# A nanobody against the Methanofollis thiamine S protein

The starting design is a 126-residue nanobody that sits along a strand and a neighbouring helix of the thiamine S protein from Methanofollis. All structures and binding changes here are computed, not measured.

Target: MECTLHFPREGVTLTYTGAAGDTWETALLSLGVNPDTVIVFANGVPVPQDDEIKIDEAEIISTCSRG

Starting design: EVQLVESGGGLVQPGGSLRLSCAASGRTFSLYNHAWYRQAPGKGRELVAGILIGGQLIYADSVKGRFTISRDNAKNTLYLQMNSLRPEDTAVYYCAALKGGIGSFLYPDEDAKYYWGQGTLVTVSS

Modelled complex:
Amino acid sequence: MECTLHFPREGVTLTYTGAAGDTWETALLSLGVNPDTVIVFANGVPVPQDDEIKIDEAEIISTCSRG
Amino acid sequence: EVQLVESGGGLVQPGGSLRLSCAASGRTFSLYNHAWYRQAPGKGRELVAGILIGGQLIYADSVKGRFTISRDNAKNTLYLQMNSLRPEDTAVYYCAALKGGIGSFLYPDEDAKYYWGQGTLVTVSS
């Protein structure tokens, strides 16, 4: 499965390629992103990170205020 | 240990092109992820482009389609081809070597070891 991930605060967009059944937390960990430092938004709505990825696009919003 | 030396910076008009090179010393060049970062006056250092050990590419949205990162492991050299340059691309460009996943490119860890070059200045101005 593939999902396009936008990191608007970092100004980066990339594609996550994973297995069926992968969760948002699994994707974040595989990318080396600390799940506790971000919130996942799907179509503008925050989603639990333990939810399975069933869409092809999301935003990853860092909660750090480092500008 | 990795030592990195950038070259190819200079003054260029908007719409122009430059190719940056980063010569690495050390036999472990292929064991690191590599990236270009830039820092404009008064701003923080930001990712421009990265290439993972496995060949995966990452680009900042602001440069995607205009800049191309590449490497030549046989020559221990990292490249950045910059096309369609804009005044906002004006910055000191740094070559970096690092370990980790894509998160290490986006969220630098203060405890992680990063190797940095001295930087090369790119000025885009008429």

Numbering is sequential along each chain. The binder's framework residue D61 hydrogen-bonds to target G11, V12 and T13, while I58 in CDR2 rests on target V12. In CDR3, I102 lies against target L14 and L31, and both I102 and G103 make backbone hydrogen bonds to that L31. Binder L106 covers target F7, E10 and V12, and binder Y107 hydrogen-bonds to target E10 while touching V33 and S62.

Each candidate makes swaps in the template, the best binder so far.

## CDR3 and CDR2 around the target helix

Problem: How does the I102Y candidate bind compared with the template?

Solution: It is predicted to bind more weakly. Isoleucine fits against target L14 and L31, whereas the tyrosine candidate cannot be placed reliably. The ring may suit this spot poorly.

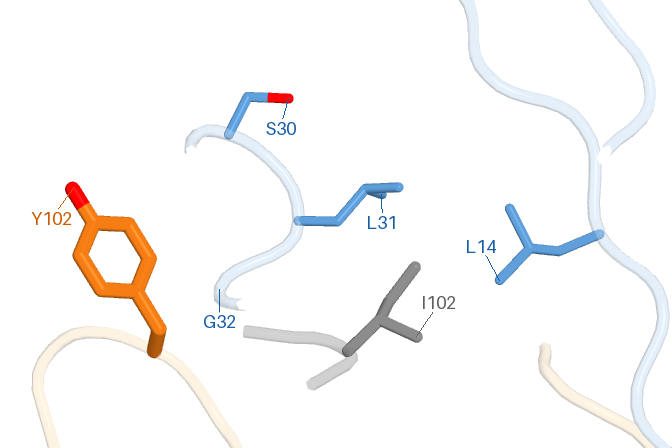
I102Y overlaid on the template's pose, with the old side chain gray, the new one orange, and target L14, S30, L31 and G32 blue. Each close-up shows one of several predicted models, with close polar atoms joined by dashes; the text goes by what most predictions agree on, which may be fewer bonds.

Problem: Does L52Y in CDR2 make this a better binder?

Solution: No, a worse one, by prediction. Leucine has no stable target contact to lose, and the candidate's position is uncertain, so contacts do not explain the drop.

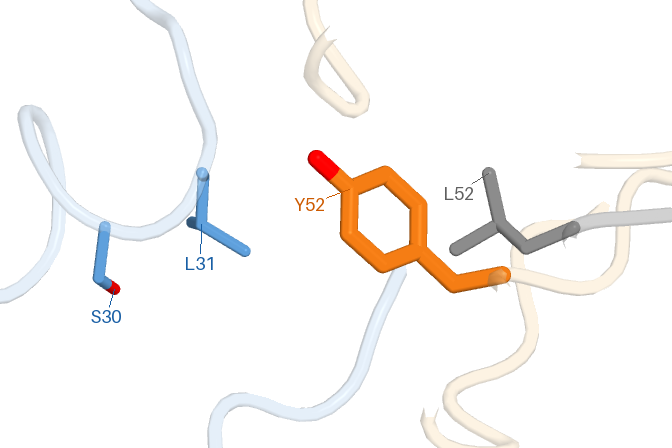
L52Y beside target S30 and L31.

Problem: Before I order G103I, does it hurt binding?

Solution: No, it is predicted to be essentially neutral. The backbone bond to target L31 goes, and isoleucine only grazes target G32. Gains elsewhere, including binder I102 against target F7 and V33, may offset the losses. The template stays.

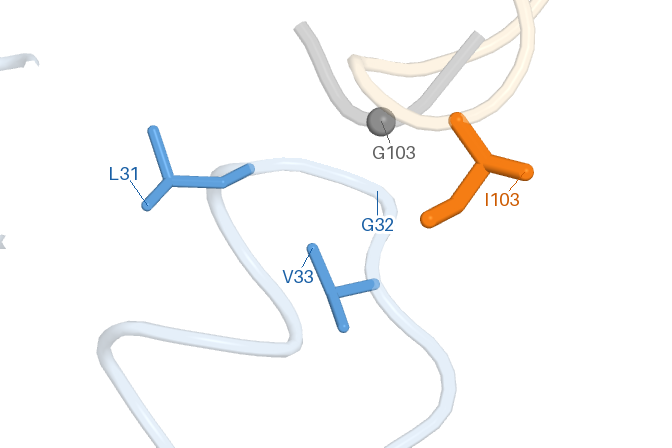
G103I with target L31, G32 and V33.

Problem: How does a candidate with Y59N, G103L and L106I compare with the template?

Solution: Its modelled binding is about the same, and it is not kept. In CDR2, N59 makes a backbone bond to target T13, which tyrosine only brushes. Position 103 trades its bond to target L31 for contact with F7, while position 106 lets go of target F7. These changes may cancel.

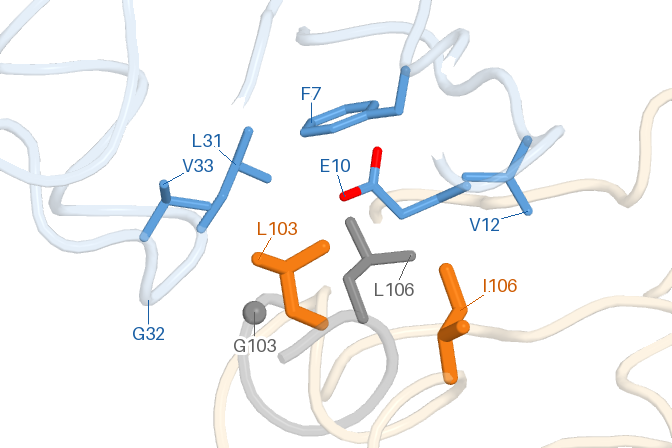
L106I and G103L near target F7, E10, V12 and L31.

Problem: Does I102D improve the binder?

Solution: No, predicted binding is weaker. No dependable arrangement emerges, but a charge is plausibly costly where isoleucine meets the target's oily L14 and L31.

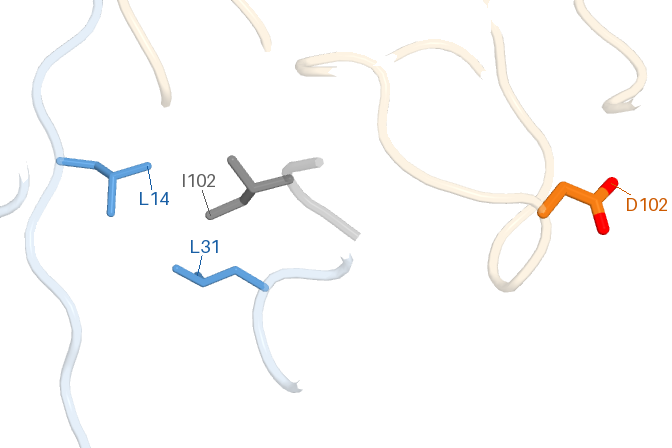
I102D overlaid on the template's pose, by target L14 and L31.

## CDR3 across the target's hydrophobic patch

Problem: Before Y107Q goes on the order sheet, does it hurt binding?

Solution: Yes, binding is expected to suffer. The candidate's placement is unresolved. Glutamine could in principle hydrogen-bond to target E10, so the missing ring against target E10, V33 and S62 may be what matters.

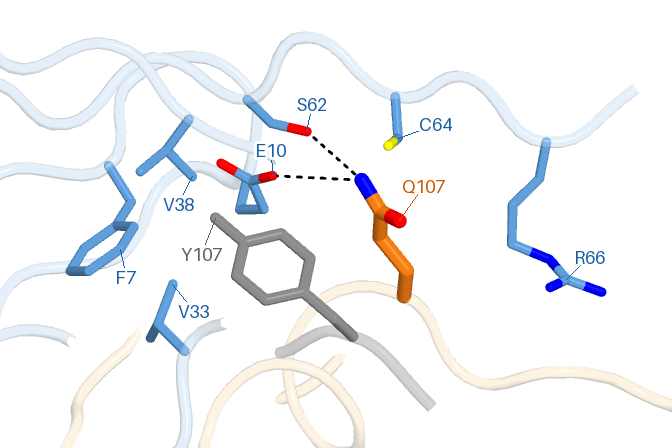
Y107Q near target E10, V33 and S62.

Problem: How does the nanobody bind with L31S in its own CDR1, plus G54N and Y107K?

Solution: It is predicted to bind more weakly than the template, and its position is unclear. Of the replaced residues, only Y107 steadily touches the target. That makes Y107K the likeliest cause, though it is not isolated here.

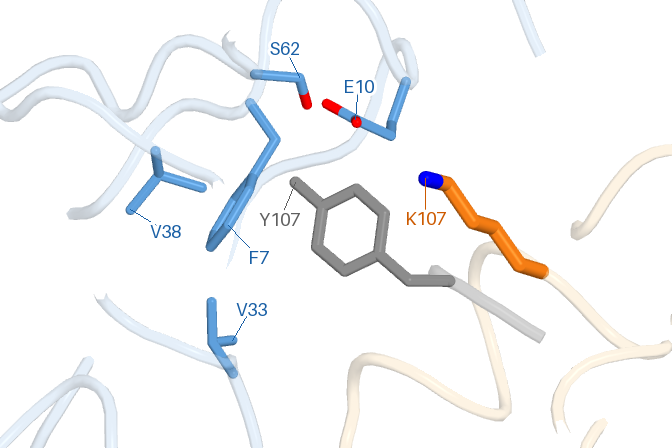
Y107K near target F7, E10, V33 and S62.

Problem: Do I102L, Y107G and E110D make a better binder?

Solution: No, the prediction is a worse one, with no trustworthy geometry. Binder E110 has no lasting contact, but the other swaps reshape the side chain on target L14 and L31 and remove the ring beside target E10. Either could be responsible.

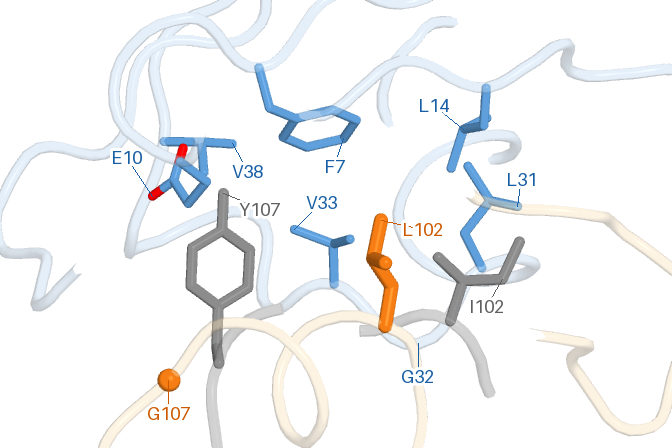
I102L and Y107G with target E10, L14, L31 and V33.

Problem: If I order L106Y, will binding suffer?

Solution: Yes, and the predicted loss is large. The new contacts cannot be read with confidence, but a bigger ring with a hydroxyl may crowd the space leucine fills between target F7, E10 and V12.

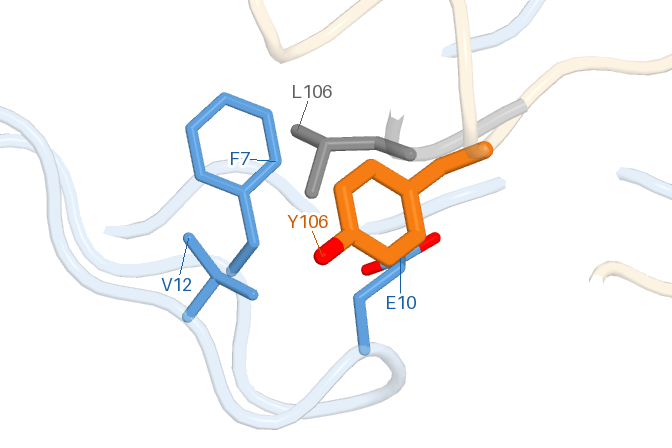
L106Y beside target F7, E10 and V12.

Problem: How does the I58V, I102V and L106Y candidate compare with the template?

Solution: It is computed to bind far more weakly, without a settled placement. The valines shorten side chains that touch target V12, L14 and L31. However, L106Y alone gives a large drop, so their share is unknown.

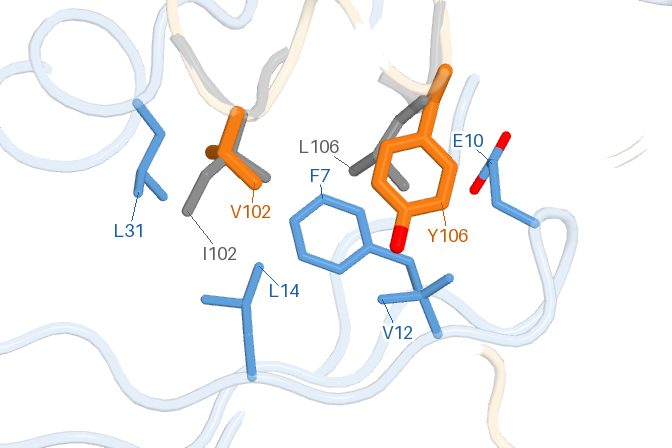
I102V and L106Y overlaid on the template's pose, near target F7, V12, L14 and L31.

Problem: Does I102H make the nanobody a better binder?

Solution: No, it is modelled as a worse one. Its contacts are uncertain, but histidine, like tyrosine and aspartate, brings polar atoms to a spot where target L14 and L31 seem to prefer an aliphatic partner.

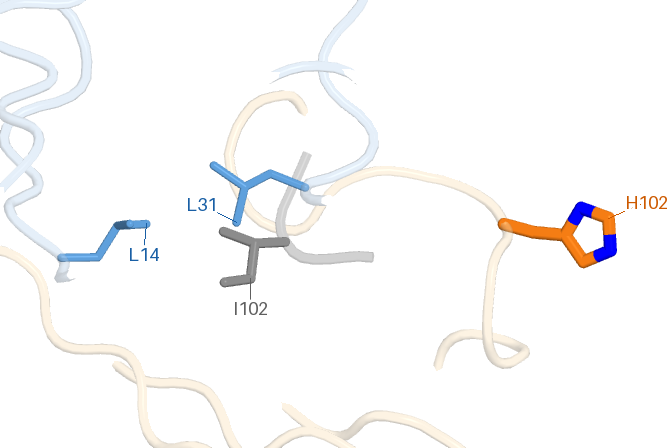
I102H overlaid on the template's pose, next to target L14 and L31.

Problem: Before I order G103Y, does it hurt binding?

Solution: No, it is predicted to help. Glycine's backbone bond to target L31 gives way to tyrosine's contacts with target F7, V33 and V38, and binder I102 shifts its packing from target L31 to F7. The ring probably covers this hydrophobic surface more fully than isoleucine or leucine does. This candidate becomes the template.

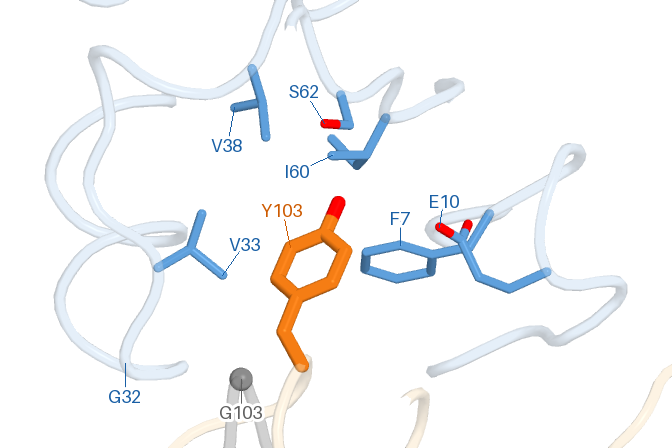
G103Y with target F7, V33 and V38.

Problem: How does Y107K alone compare with this template?

Solution: It is expected to bind more weakly. Tyrosine rests on target E10 and hydrogen-bonds to it, whereas lysine holds no lasting contact despite its complementary charge. Binder Y103 also loses target F7. Charge alone apparently cannot replace the ring.

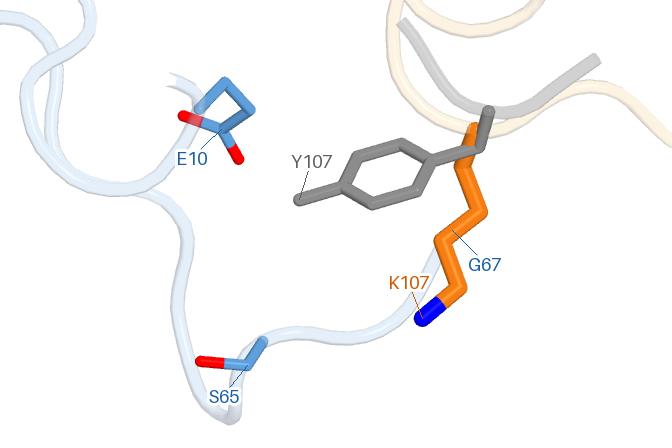
Y107K with target E10, S65 and G67.

## CDR2 along the target strand, and CDR3 nearby

Problem: Do L52Y, Q56S and K113A make a better binder?

Solution: Yes, a far better one by prediction, and it becomes the template. Where L52 only skims target L31, Y52 presses against it and hydrogen-bonds to its backbone. Position 56 leaves that leucine and bonds to the backbone of target T17. Position 113 has no stable contact either way. Elsewhere, binder I102 loses target L14, and Y103 loses target F7 and V33.

L52Y alone is unfavourable in the starting design, so context seems to matter. The smaller S56 may make room for the ring, but no single swap can take the credit.

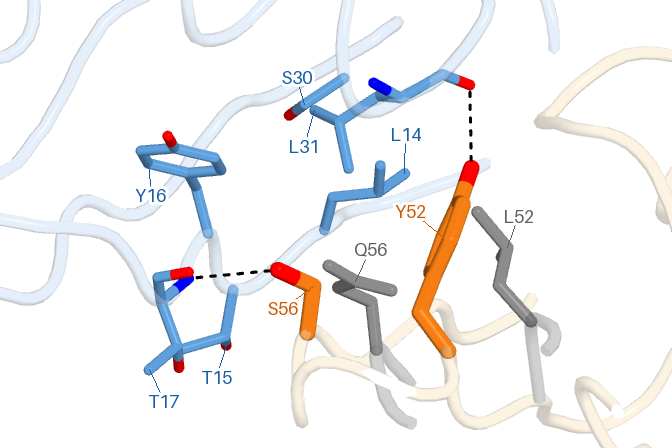
Q56S and L52Y near target T15, T17 and L31.

Problem: Before I order S56H, L57A and L106F together, do they hurt binding?

Solution: Yes, modelled binding suffers greatly. H56 gains contact with target L14, Y16 and L31, and F106 with target F7 and V12. Yet hydrogen bonds to the target backbone disappear: from position 56 to T17, from 57 to T15, and from D61 to V12 and T13. The added packing apparently cannot make up for them.

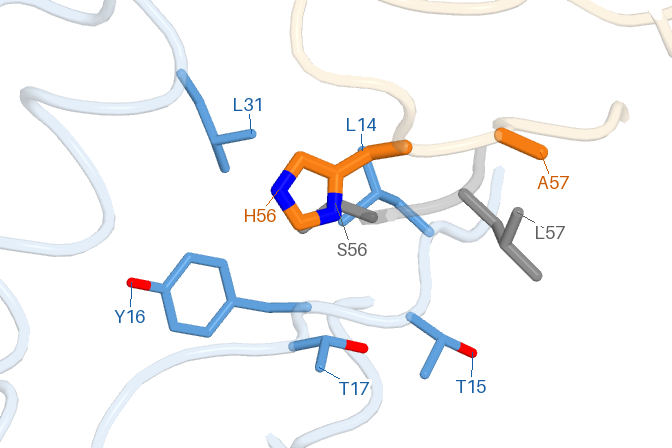
S56H and L57A along target L14, T15, Y16 and T17.

Problem: How does the S104T candidate bind relative to the template?

Solution: It is predicted to bind about as well, and the template stays. Neither side chain steadily engages the target, so the extra methyl group probably has little to act on.

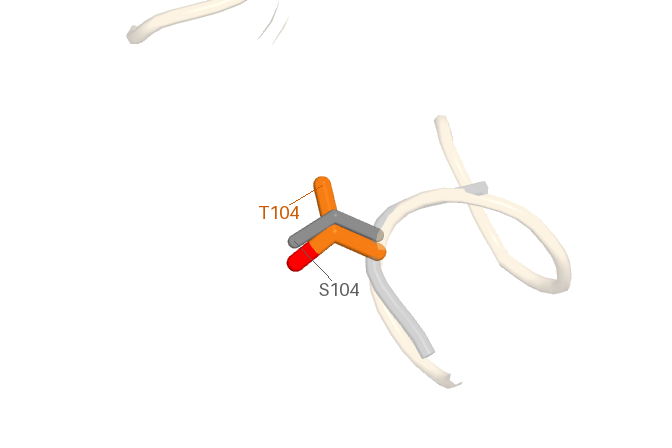
S104T, with no target residue close enough to draw.

Problem: Does I102H improve the current template?

Solution: No, predicted binding is far weaker. Isoleucine nestles against target F7 and V33 and makes a backbone bond to target L31, while histidine merely brushes target G32. New contacts from binder S104, L106 and Y107 do not appear to compensate.

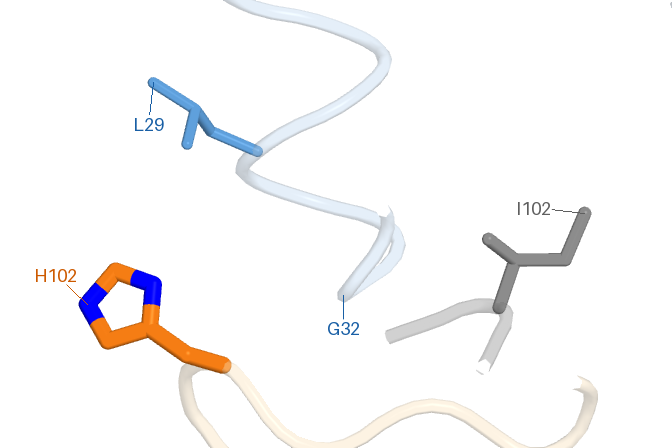
I102H near target L29 and G32, with the old binder overlaid on the new pose.

## The interface as a whole

The best design carries L52Y, Q56S, G103Y and K113A. It is predicted to bind far better than the starting design, with a confidently modelled interface.

Final design: EVQLVESGGGLVQPGGSLRLSCAASGRTFSLYNHAWYRQAPGKGRELVAGIYIGGSLIYADSVKGRFTISRDNAKNTLYLQMNSLRPEDTAVYYCAALKGGIYSFLYPDEDAAYYWGQGTLVTVSS

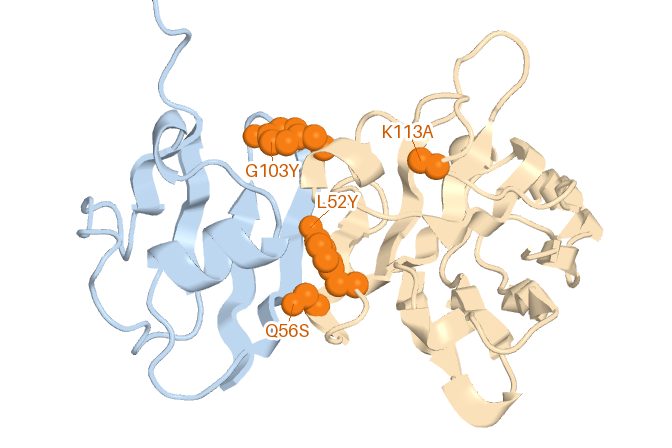
The final complex, with the target pale blue, the binder pale orange and the swapped side chains as orange spheres.

The predictions favor a binder that hydrogen-bonds along the target's strand. Binder L57, Y59 and D61 pair backbone to backbone with target T15, T13 and G11, and a small polar S56 reaches target T17. Hydrophobic I58 covers target V12 and L14, and binder K64 leans on target T13. Tyrosine at 52 suits target L31, though it is favored only alongside the other retained swaps.

In CDR3, they favor aliphatic side chains at 102 and 106: isoleucine against target F7 and V33, and leucine beside target E10. Tyrosine is preferred at 103 and 107, although neither is among the final design's main contacts. They argue against polar or aromatic residues at 102, tyrosine at 106, glutamine or lysine at 107, and trading the strand's hydrogen bonds for extra bulk.